The starting design is an 85-residue helical minibinder, and it has no reliably predicted way of sitting on its target, the ssDNA binding protein from Wphvirus. All structures and shifts in binding described here come from a computational model that assesses predicted interfaces, and none is measured.

Target sequence, possibly a single domain of the protein: MDKLISVVSNGEHGADKDKLNVEYYGNEDRVKFTVIEDIGNTFPYEKSTKLSYKQLEKFIYKLTKTTEKFREKLDDDTVSNGYISVKERFVKKNSRASLSVWASGGEIGIAVNPDNATCAVMFMTVDKAEDLTMQLIELAELLEGGN

Starting binder sequence: NEEDKELAAELIQQFKGLIAEGVKADRNLYAMADELQEYKETGSSDAKEILKILVDSGKRRASNYSEEIREFINNVQKFLDKLDN

Structure prediction before any mutation:
């Protein structure tokens, strides 16, 4: 594992420990997205999927557009922190798996479904989604330039 | 008496965890409401797919939340029983 990006949901109250991990494996030329649902004291519930470079670029584009559109709605609405719905979203599947990003319920949602049966879901603030976007762009640039 | 105060402190920590689970469940419900509204307005296939994701996750969250609520209430009952002895 040559690079790790980690985003903790950790809301204002500090108790939400759902997590997204993005792991680069240089020898595999793949990027692994893992969503972990922290469900109390039991075993963590998690799902993962691997993206090629092309799939990563497509996801970055969709995350960027979703995040930008959601930020625009937040800035235009003087009613803070409400249930702001953004109609722009990304749902993407390959033959058996999907990695989804959307904005609803006042936050950015990310879900991993590795087998078209069950998924793991986490939510993050728009600030965390913007930071994730920047880190993923840096990762994509590394992959583009290297072998 | 000091033991009782420590037990109360432990229950307060459990309550904070319970609130966090409630927040997660609420996020899921609000997201479902938003997607239902989108589907009503547009018939969006994307909204339908997100709803499937949210329902799957929501069932899991609701089950866990229900169990944690019961456990917390039972623990408070045990605490009250201990205080009465």
């Amino acid at each position: 594992m040559d690079k790790l990006i980690s985003v903790v949901s950790n809301g204002e109250h500090g108790a939400d420990k759902d997590k997204l991990n993005v792991e680069y494996y240089g020898n595999e030329d793949r990027v692994k997205f893992t969503v972990i649902e922290d469900i109390g004291n039991t075993f963590p519930y998690e799902k993962s999927t691997k993206l090629s470079y092309k799939q990563l670029e497509k996801f970055i584009y969709k995350l960027t557009k979703t995040t930008e559109k959601f930020r625009e709605k937040l800035d235009d609405d003087t009613v803070s922190n409400g249930y702001i719905s953004v109609k722009e979203r990304f749902v993407k599947k390959n033959s058996r798996a999907s990695l989804s990003v959307w904005a609803s319920g006042g936050e950015i949602g990310i879900a991993v479904n590795p087998d078209n049966a069950t998924c793991a879901v986490m939510f993050m603030t728009v600030d965390k989604a913007e930071d994730l976007t920047m880190q993923l762009i840096e990762l994509a640039e590394l992959l583009e330039g290297g072998n | 008496n000091e033991e009782d105060k420590e037990l109360a402190a432990e229950l307060i920590q459990q309550f904070k965890g319970l609130i966090a689970e409630g927040v997660k469940a609420d996020r899921n419900l609000y997201a479902m409401a938003d997607e239902l509204q989108e589907y009503k307005e547009t018939g969006s296939s994307d909204a339908k797919e997100i709803l499937k994701i949210l329902v799957d996750s929501g069932k899991r969250r609701a089950s866990n939340y229900s169990e944690e609520i019961r456990e917390f209430i039972n623990n408070v009952q045990k605490f009250l029983d201990k205080l009465d002895n």

Each variant is made from the best design so far, the incumbent, and compared with it. Target residues are always identified as the target's, and all others belong to the binder.

Our model suggests that R60→K, in helix 3, hinders recognition of the target. Lysine keeps the positive charge but offers fewer hydrogen-bond donors than arginine. Neither design can be placed reliably, so contacts cannot explain the loss. The starting design remains the incumbent.

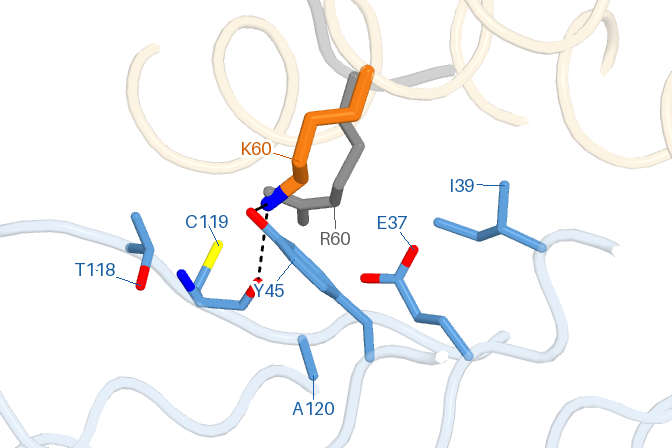
R60→K near target E37, Y45 and C119, with the old side chain in gray, the new one in orange and target residues in blue. Dashes in these pictures mark polar contacts in a single prediction; a bond that most other predictions lack is treated as absent in the text.

The next variant carries I50→M and I53→V in helix 3 and E68→K in helix 4, and its predicted affinity falls. Two hydrophobic side chains are reshaped and a charge is reversed. With no dependable placement before or after, the cause stays open, and all three changes are dropped.

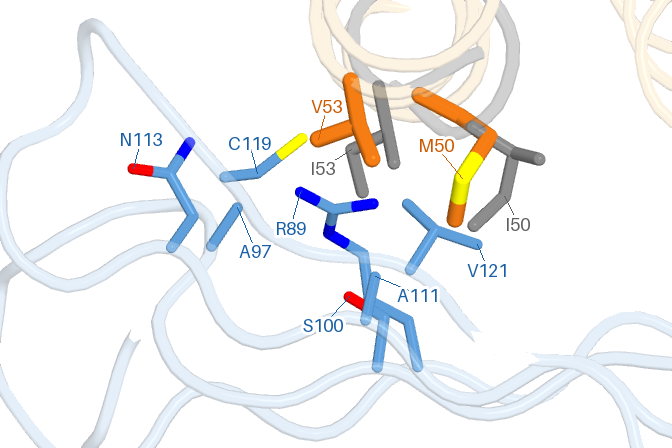
I53→V and I50→M, with target R89, S100, A111 and C119.

Should I12→V, R27→T and I53→M be made together, recognition is predicted to improve. The binder now takes up a defined position. T27 in helix 2 rests against target F123, and M53 in helix 3 lies on target A111 and C119, while V12 in helix 1 makes no lasting contact. Flexible methionine and compact threonine plausibly suit these nonpolar surfaces, though no single change can take the credit. This variant becomes the incumbent.

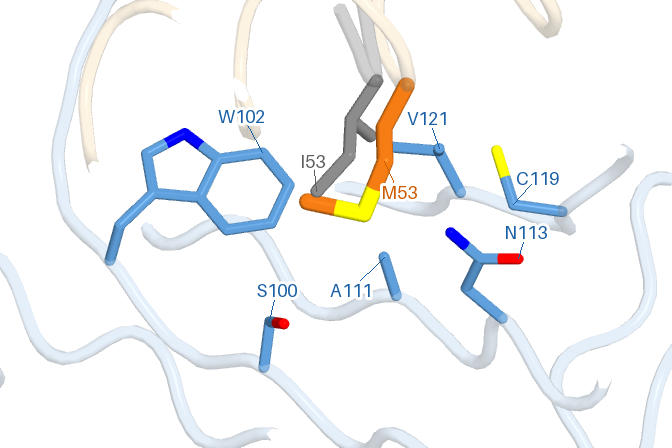
I53→M among target W102, A111, C119 and V121.

With R60→M, the modelled affinity falls sharply. In the incumbent, R60 forms a salt bridge with target E37, leans on target Y45 and hydrogen-bonds to the backbone of target C119. Methionine is long enough to pack but has neither the charge nor the donors, and the variant loses its defined position. Because this change comes alone, it points to R60 as an anchor, and the arginine stays.

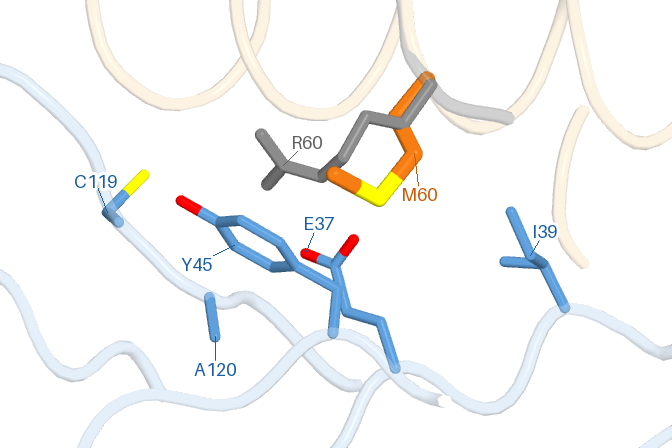
R60→M laid onto the earlier design's pose, with target E37, Y45 and C119.

As for D34→E with R60→K, predicted binding suffers heavily, and the pair is discarded. D34 in helix 2 ordinarily touches target S104 and hydrogen-bonds to the backbone of target G105, but the variant cannot be placed with confidence. The two effects are not separable, although this result and the earlier lysine both suggest that positive charge alone cannot replace R60.

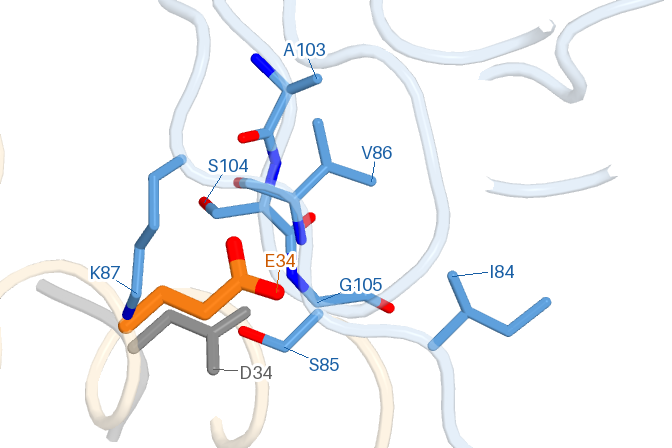
D34→E laid onto the earlier design's pose, with target S85, S104 and G105.

Our model suggests that D34→A with Q37→K, both in helix 2, leaves recognition about the same. A34 gives up the bond to target G105 and only grazes target Y83, S85 and S104. Position 37 has no consistent contact in either form. Binder E38 gains a salt bridge with target K87, which may offset the loss. The D34 side chain seems dispensable in this setting, but the incumbent stands.

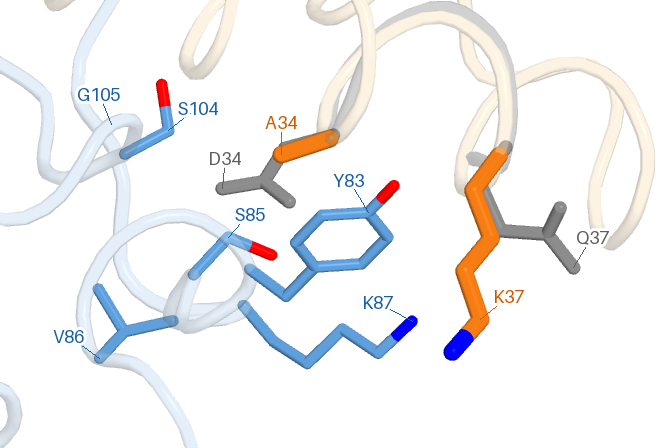
D34→A and Q37→K beside target Y83, S85, K87 and S104.

When the binder is modified through D34→E and R60→I, its computed affinity falls steeply. No trustworthy placement remains. Short, branched isoleucine cannot reproduce the arginine's bonds to target E37 and C119, which is a likely cause, although the longer acid at 34 may add to the damage. Neither change is kept.

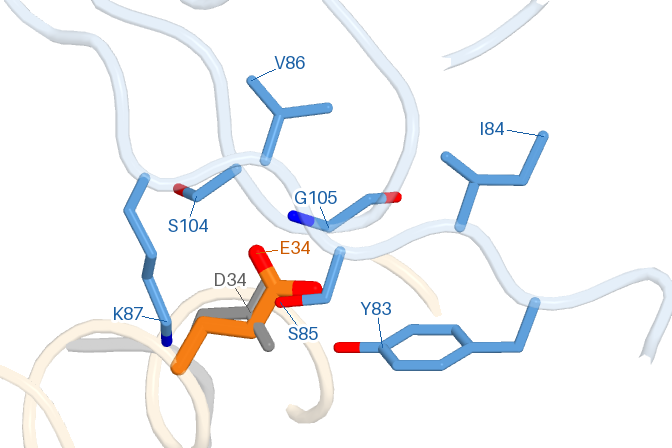
D34→E overlaid on the earlier design's pose, near target Y83, K87, S104 and G105.

Should N28→R and E38→D be made in helix 2, recognition is expected to improve. N28 only brushes target F123, whereas R28 reaches a salt bridge with target D18 and hydrogen-bonds to the backbone of target V121, a bond that binder R61 gives up. The shorter D38 trades a glancing contact with target K87 for packing and a hydrogen bond with target Y83. Binder D34 also gains a bond to that tyrosine's backbone, and binder E35 settles against target S104. Both new side chains seem better matched to the distances involved, and both pass into the new incumbent.

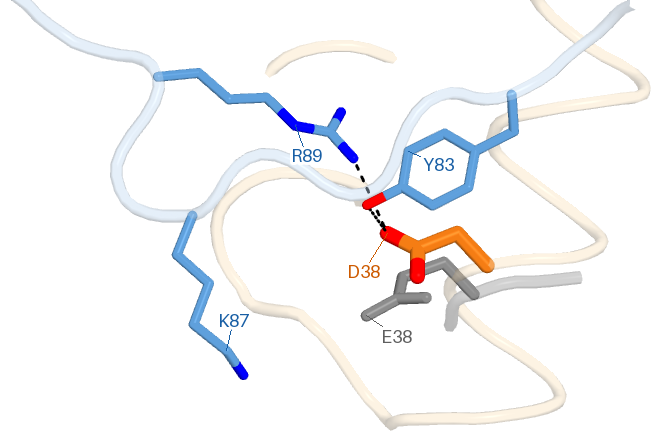
E38→D with target Y83, K87 and R89.

With A31→V and I50→V, predicted affinity drops a long way. In the incumbent, A31 in helix 2 sits against target S104 and F123, and I50 in helix 3 against target W102. The variant has no settled position. Valine may crowd the first site, fall short of the tryptophan at the second, or both. The incumbent is retained.

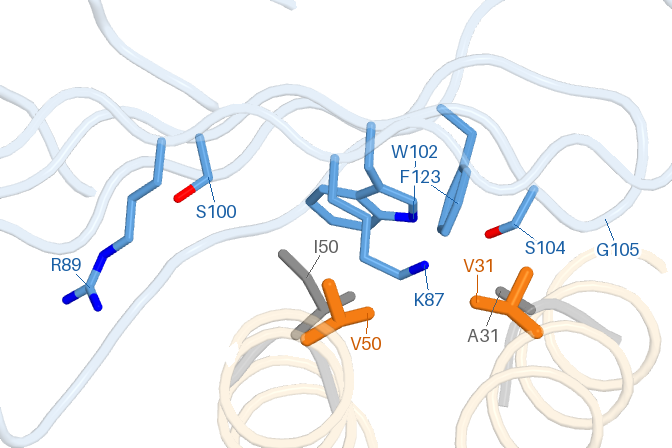
A31→V and I50→V near target W102, S104 and F123.

In the case of D38→E with D56→A, modelled binding suffers. E38 lets go of target Y83 and merely skims target S85 and K87. In helix 3, A56 loses the packing and backbone hydrogen bond that D56 makes with target C119. Binder D34 also loses its bond to target Y83, and binder D46 its packing against target R89. The cost may be spread across both helices, and the two aspartates stay.

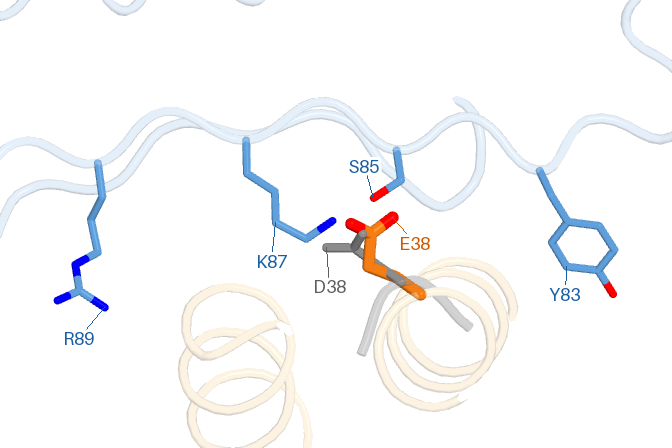
D38→E beside target Y83, S85 and K87.

Our model suggests that T27→L has little effect on recognition. Leucine lies against target E107, where threonine meets target F123. Binder D46 gains a salt bridge with target R89, while binder R28 loses its bonds to target D18 and V121, and binder D34 its bond to target Y83. The contacts do not make clear why this comes out even. T27 is kept.

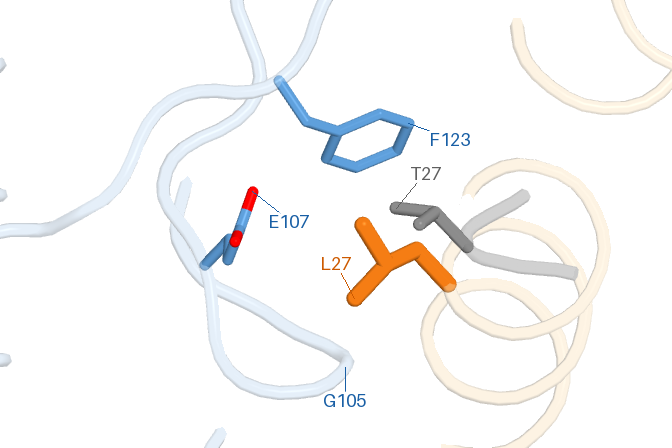
T27→L with target G105, E107 and F123.

Modified through T27→R and A31→G, the binder has lower predicted affinity. Both original residues touch target F123, and without them the placement becomes uncertain. Glycine removes a packing methyl group and tends to loosen helices, while arginine returns a long, charged side chain to the edge of an aromatic patch. Either could be responsible, and neither is adopted.

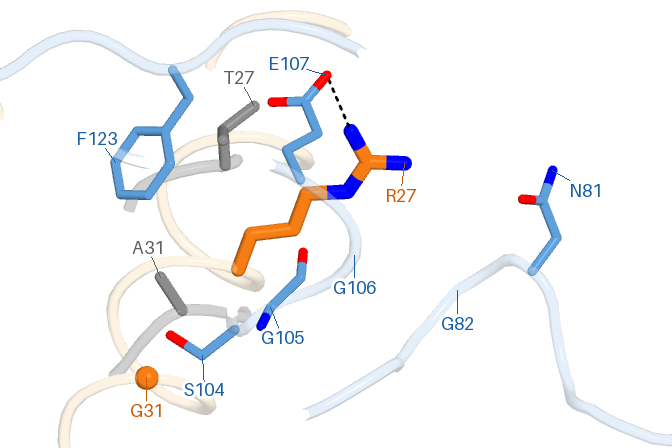
T27→R and A31→G near target S104, E107 and F123.

Should A31→L and E35→M be made, recognition is predicted to deteriorate severely. Methionine cannot keep the salt bridge to target R89 or the hydrogen bond to target S104 that E35 provides. Leucine adds considerable bulk where alanine already meets target S104 and F123, and may push helix 2 away. The variant finds no reliable seat, and the incumbent holds.

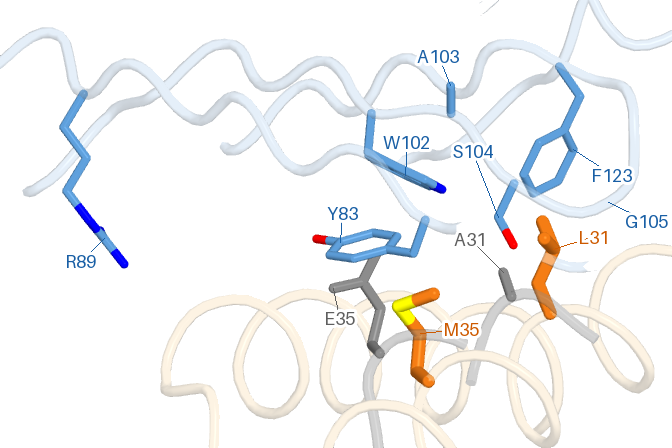
A31→L and E35→M among target R89, W102, S104 and F123.

With A20→R, in helix 1, computed affinity falls. A20 rests on target A15, whereas arginine makes only faint contact with target H13 and A15, and binder D34 loses its bond to the backbone of target Y83. A small nonpolar contact appears to be worth more here than a long side chain whose charge finds no partner. A20 stays.

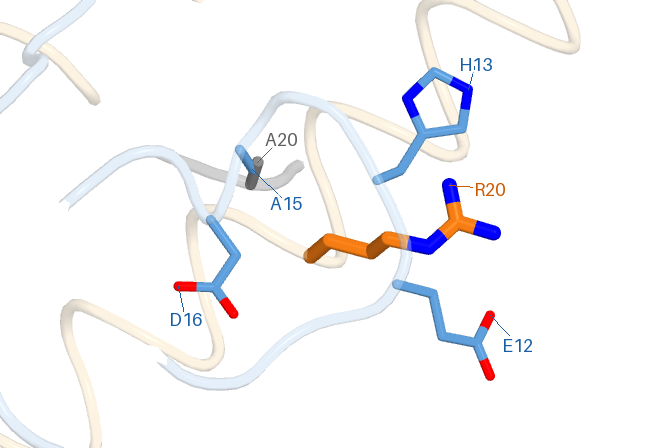
A20→R beside target E12, H13, A15 and D16.

As for A31→L with A47→M, predicted binding suffers greatly. A47 in helix 3 has only a marginal contact with target R89, and the variant cannot be positioned with any certainty. Both changes enlarge an alanine, so either may obstruct the approach, though the result again fits a shortage of room at position 31. Both are set aside.

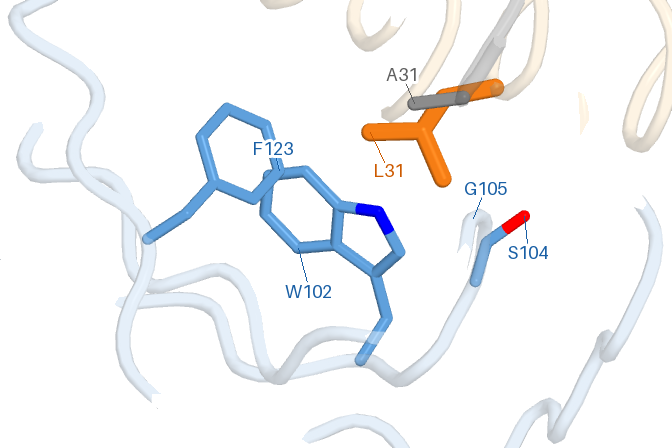
A31→L with target W102, S104, G105 and F123.

Our model suggests that D34→T with M53→I hinders recognition of the target. T34 lies against target S85 and S104 but lacks the aspartate's hydrogen bonds to the backbone of target Y83 and G105. I53 still meets target A111 and C119 but, unlike methionine, does not reach target F90. Binder E35 also loses its packing against target S104. The missing bonds, the shorter reach at 53 or both may account for the decline, and D34 and M53 remain.

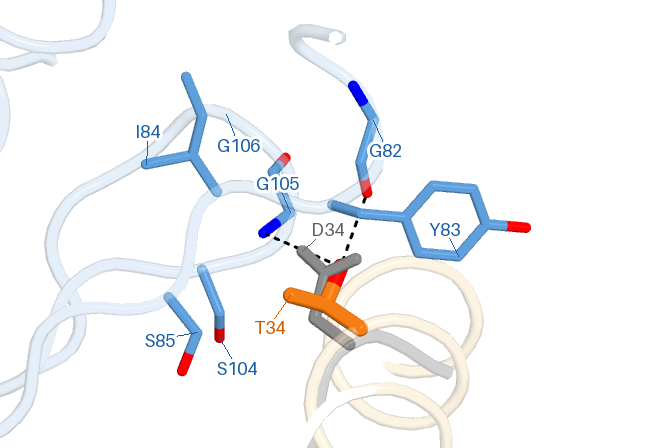
D34→T near target Y83, S85, S104 and G105.

When the binder is modified through N64→Y, in helix 3, its predicted affinity rises greatly. Tyrosine preserves the asparagine's packing and backbone hydrogen bond with target I39 and extends onto target H13. Binder D26 now also meets that histidine, and binder T27 meets target E107. The broad ring probably covers this stretch of loops better than a small amide can, enough to outweigh the loss of binder K24's packing and salt bridge with target D16 and of binder D34's bond to target Y83. This variant becomes the incumbent.

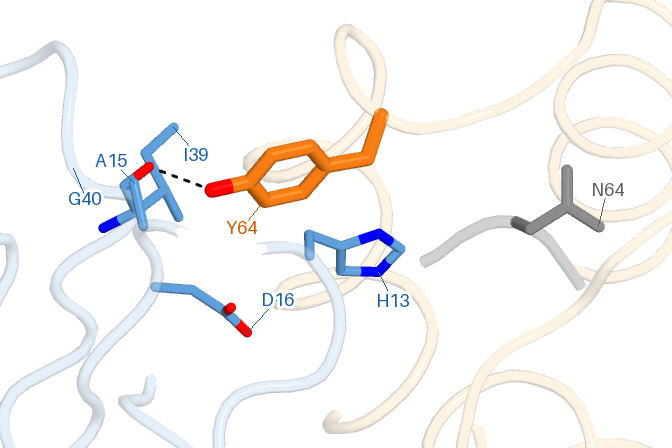
N64→Y with the old binder laid onto the new pose, near target H13, D16 and I39.

Should E35→S, D46→Y and L54→I be made, recognition is expected to hold about steady. S35 loses the glutamate's salt bridge with target K87 and its hydrogen bond to target S104. In helix 3, Y46 still lies against target R89 but cannot pair with its charge, a role that binder E49 picks up. I54 touches target W102 and F123 as leucine does, while binder D56 loses its bond to target C119. Preserved hydrophobic packing and the substitute salt bridge may explain the tolerance. The incumbent is unchanged.

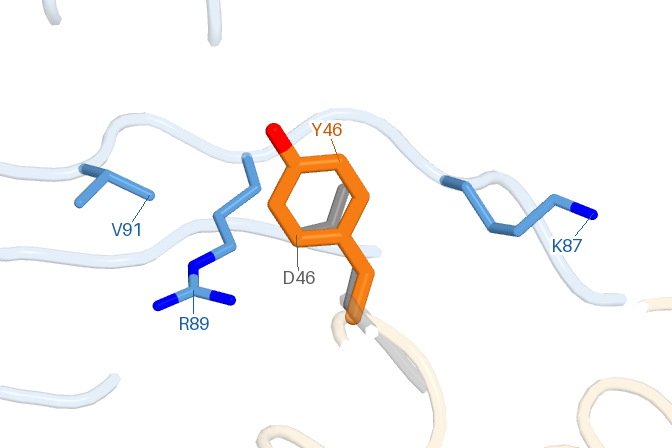
D46→Y beside target K87, R89 and V91.

With A31→L, D46→E and M53→Q, modelled affinity falls sharply. E46 keeps the salt bridge with target R89 but not the aspartate's packing. Polar Q53 holds only target C119, where methionine also covers target W102 and A111. L31 adds target W102 to its neighbours, yet binder D34 comes away from target S104 and G105, as if the extra bulk were displacing helix 2. Binder T27 swaps packing for a hydrogen bond at target E107, and binder Y64 reaches target G14, apparently without making up the difference. None of the three changes is kept.

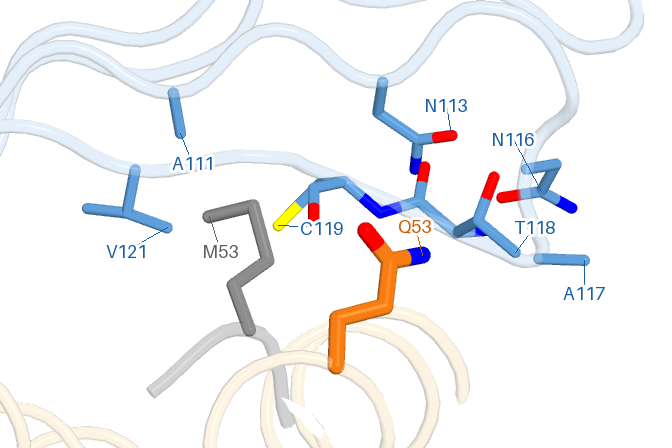
M53→Q among target A111, N113, C119 and V121.

The best design overall is the incumbent carrying I12→V, R27→T, N28→R, E38→D, I53→M and N64→Y. It has a confidently modelled interface and is predicted to bind far better than the start.

Final binder sequence: NEEDKELAAELVQQFKGLIAEGVKADTRLYAMADELQDYKETGSSDAKEILKMLVDSGKRRASYYSEEIREFINNVQKFLDKLDN

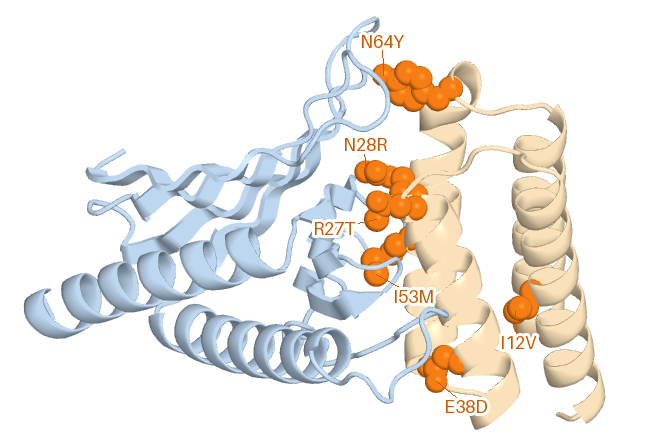
The whole final complex, with the target in pale blue, the binder in pale orange and the side chains that differ from the start as orange spheres.

The predictions favor a binder that lays helices 2 and 3 across the target's strands, with hydrophobic side chains at the centre. A31, I50, M53 and L54 between them cover target W102, F123, A111 and C119. Along helix 3, the clearest preferences, each shown by a lone change, are arginine at 60, for target E37, Y45 and C119, and tyrosine at 64, for target H13 and I39.

Around this centre, the model favors complementary charges, although the evidence comes from grouped changes and final contacts. Binder R28 pairs with target D18, and binder R61 with target D16 and D18. On the basic side of the site, binder E35 and D38 both end up paired with target K87, and binder D46 with target R89. Positions 27, 34, 35, 46 and 54 each accept a substitution in at least one variant without an evident net cost.

The predictions argue against replacing R60, even with lysine, and against putting arginine at 20. They also disfavor a shorter or polar side chain at 53 and, most persistently, anything bulkier than alanine at 31, although those changes always appear alongside others.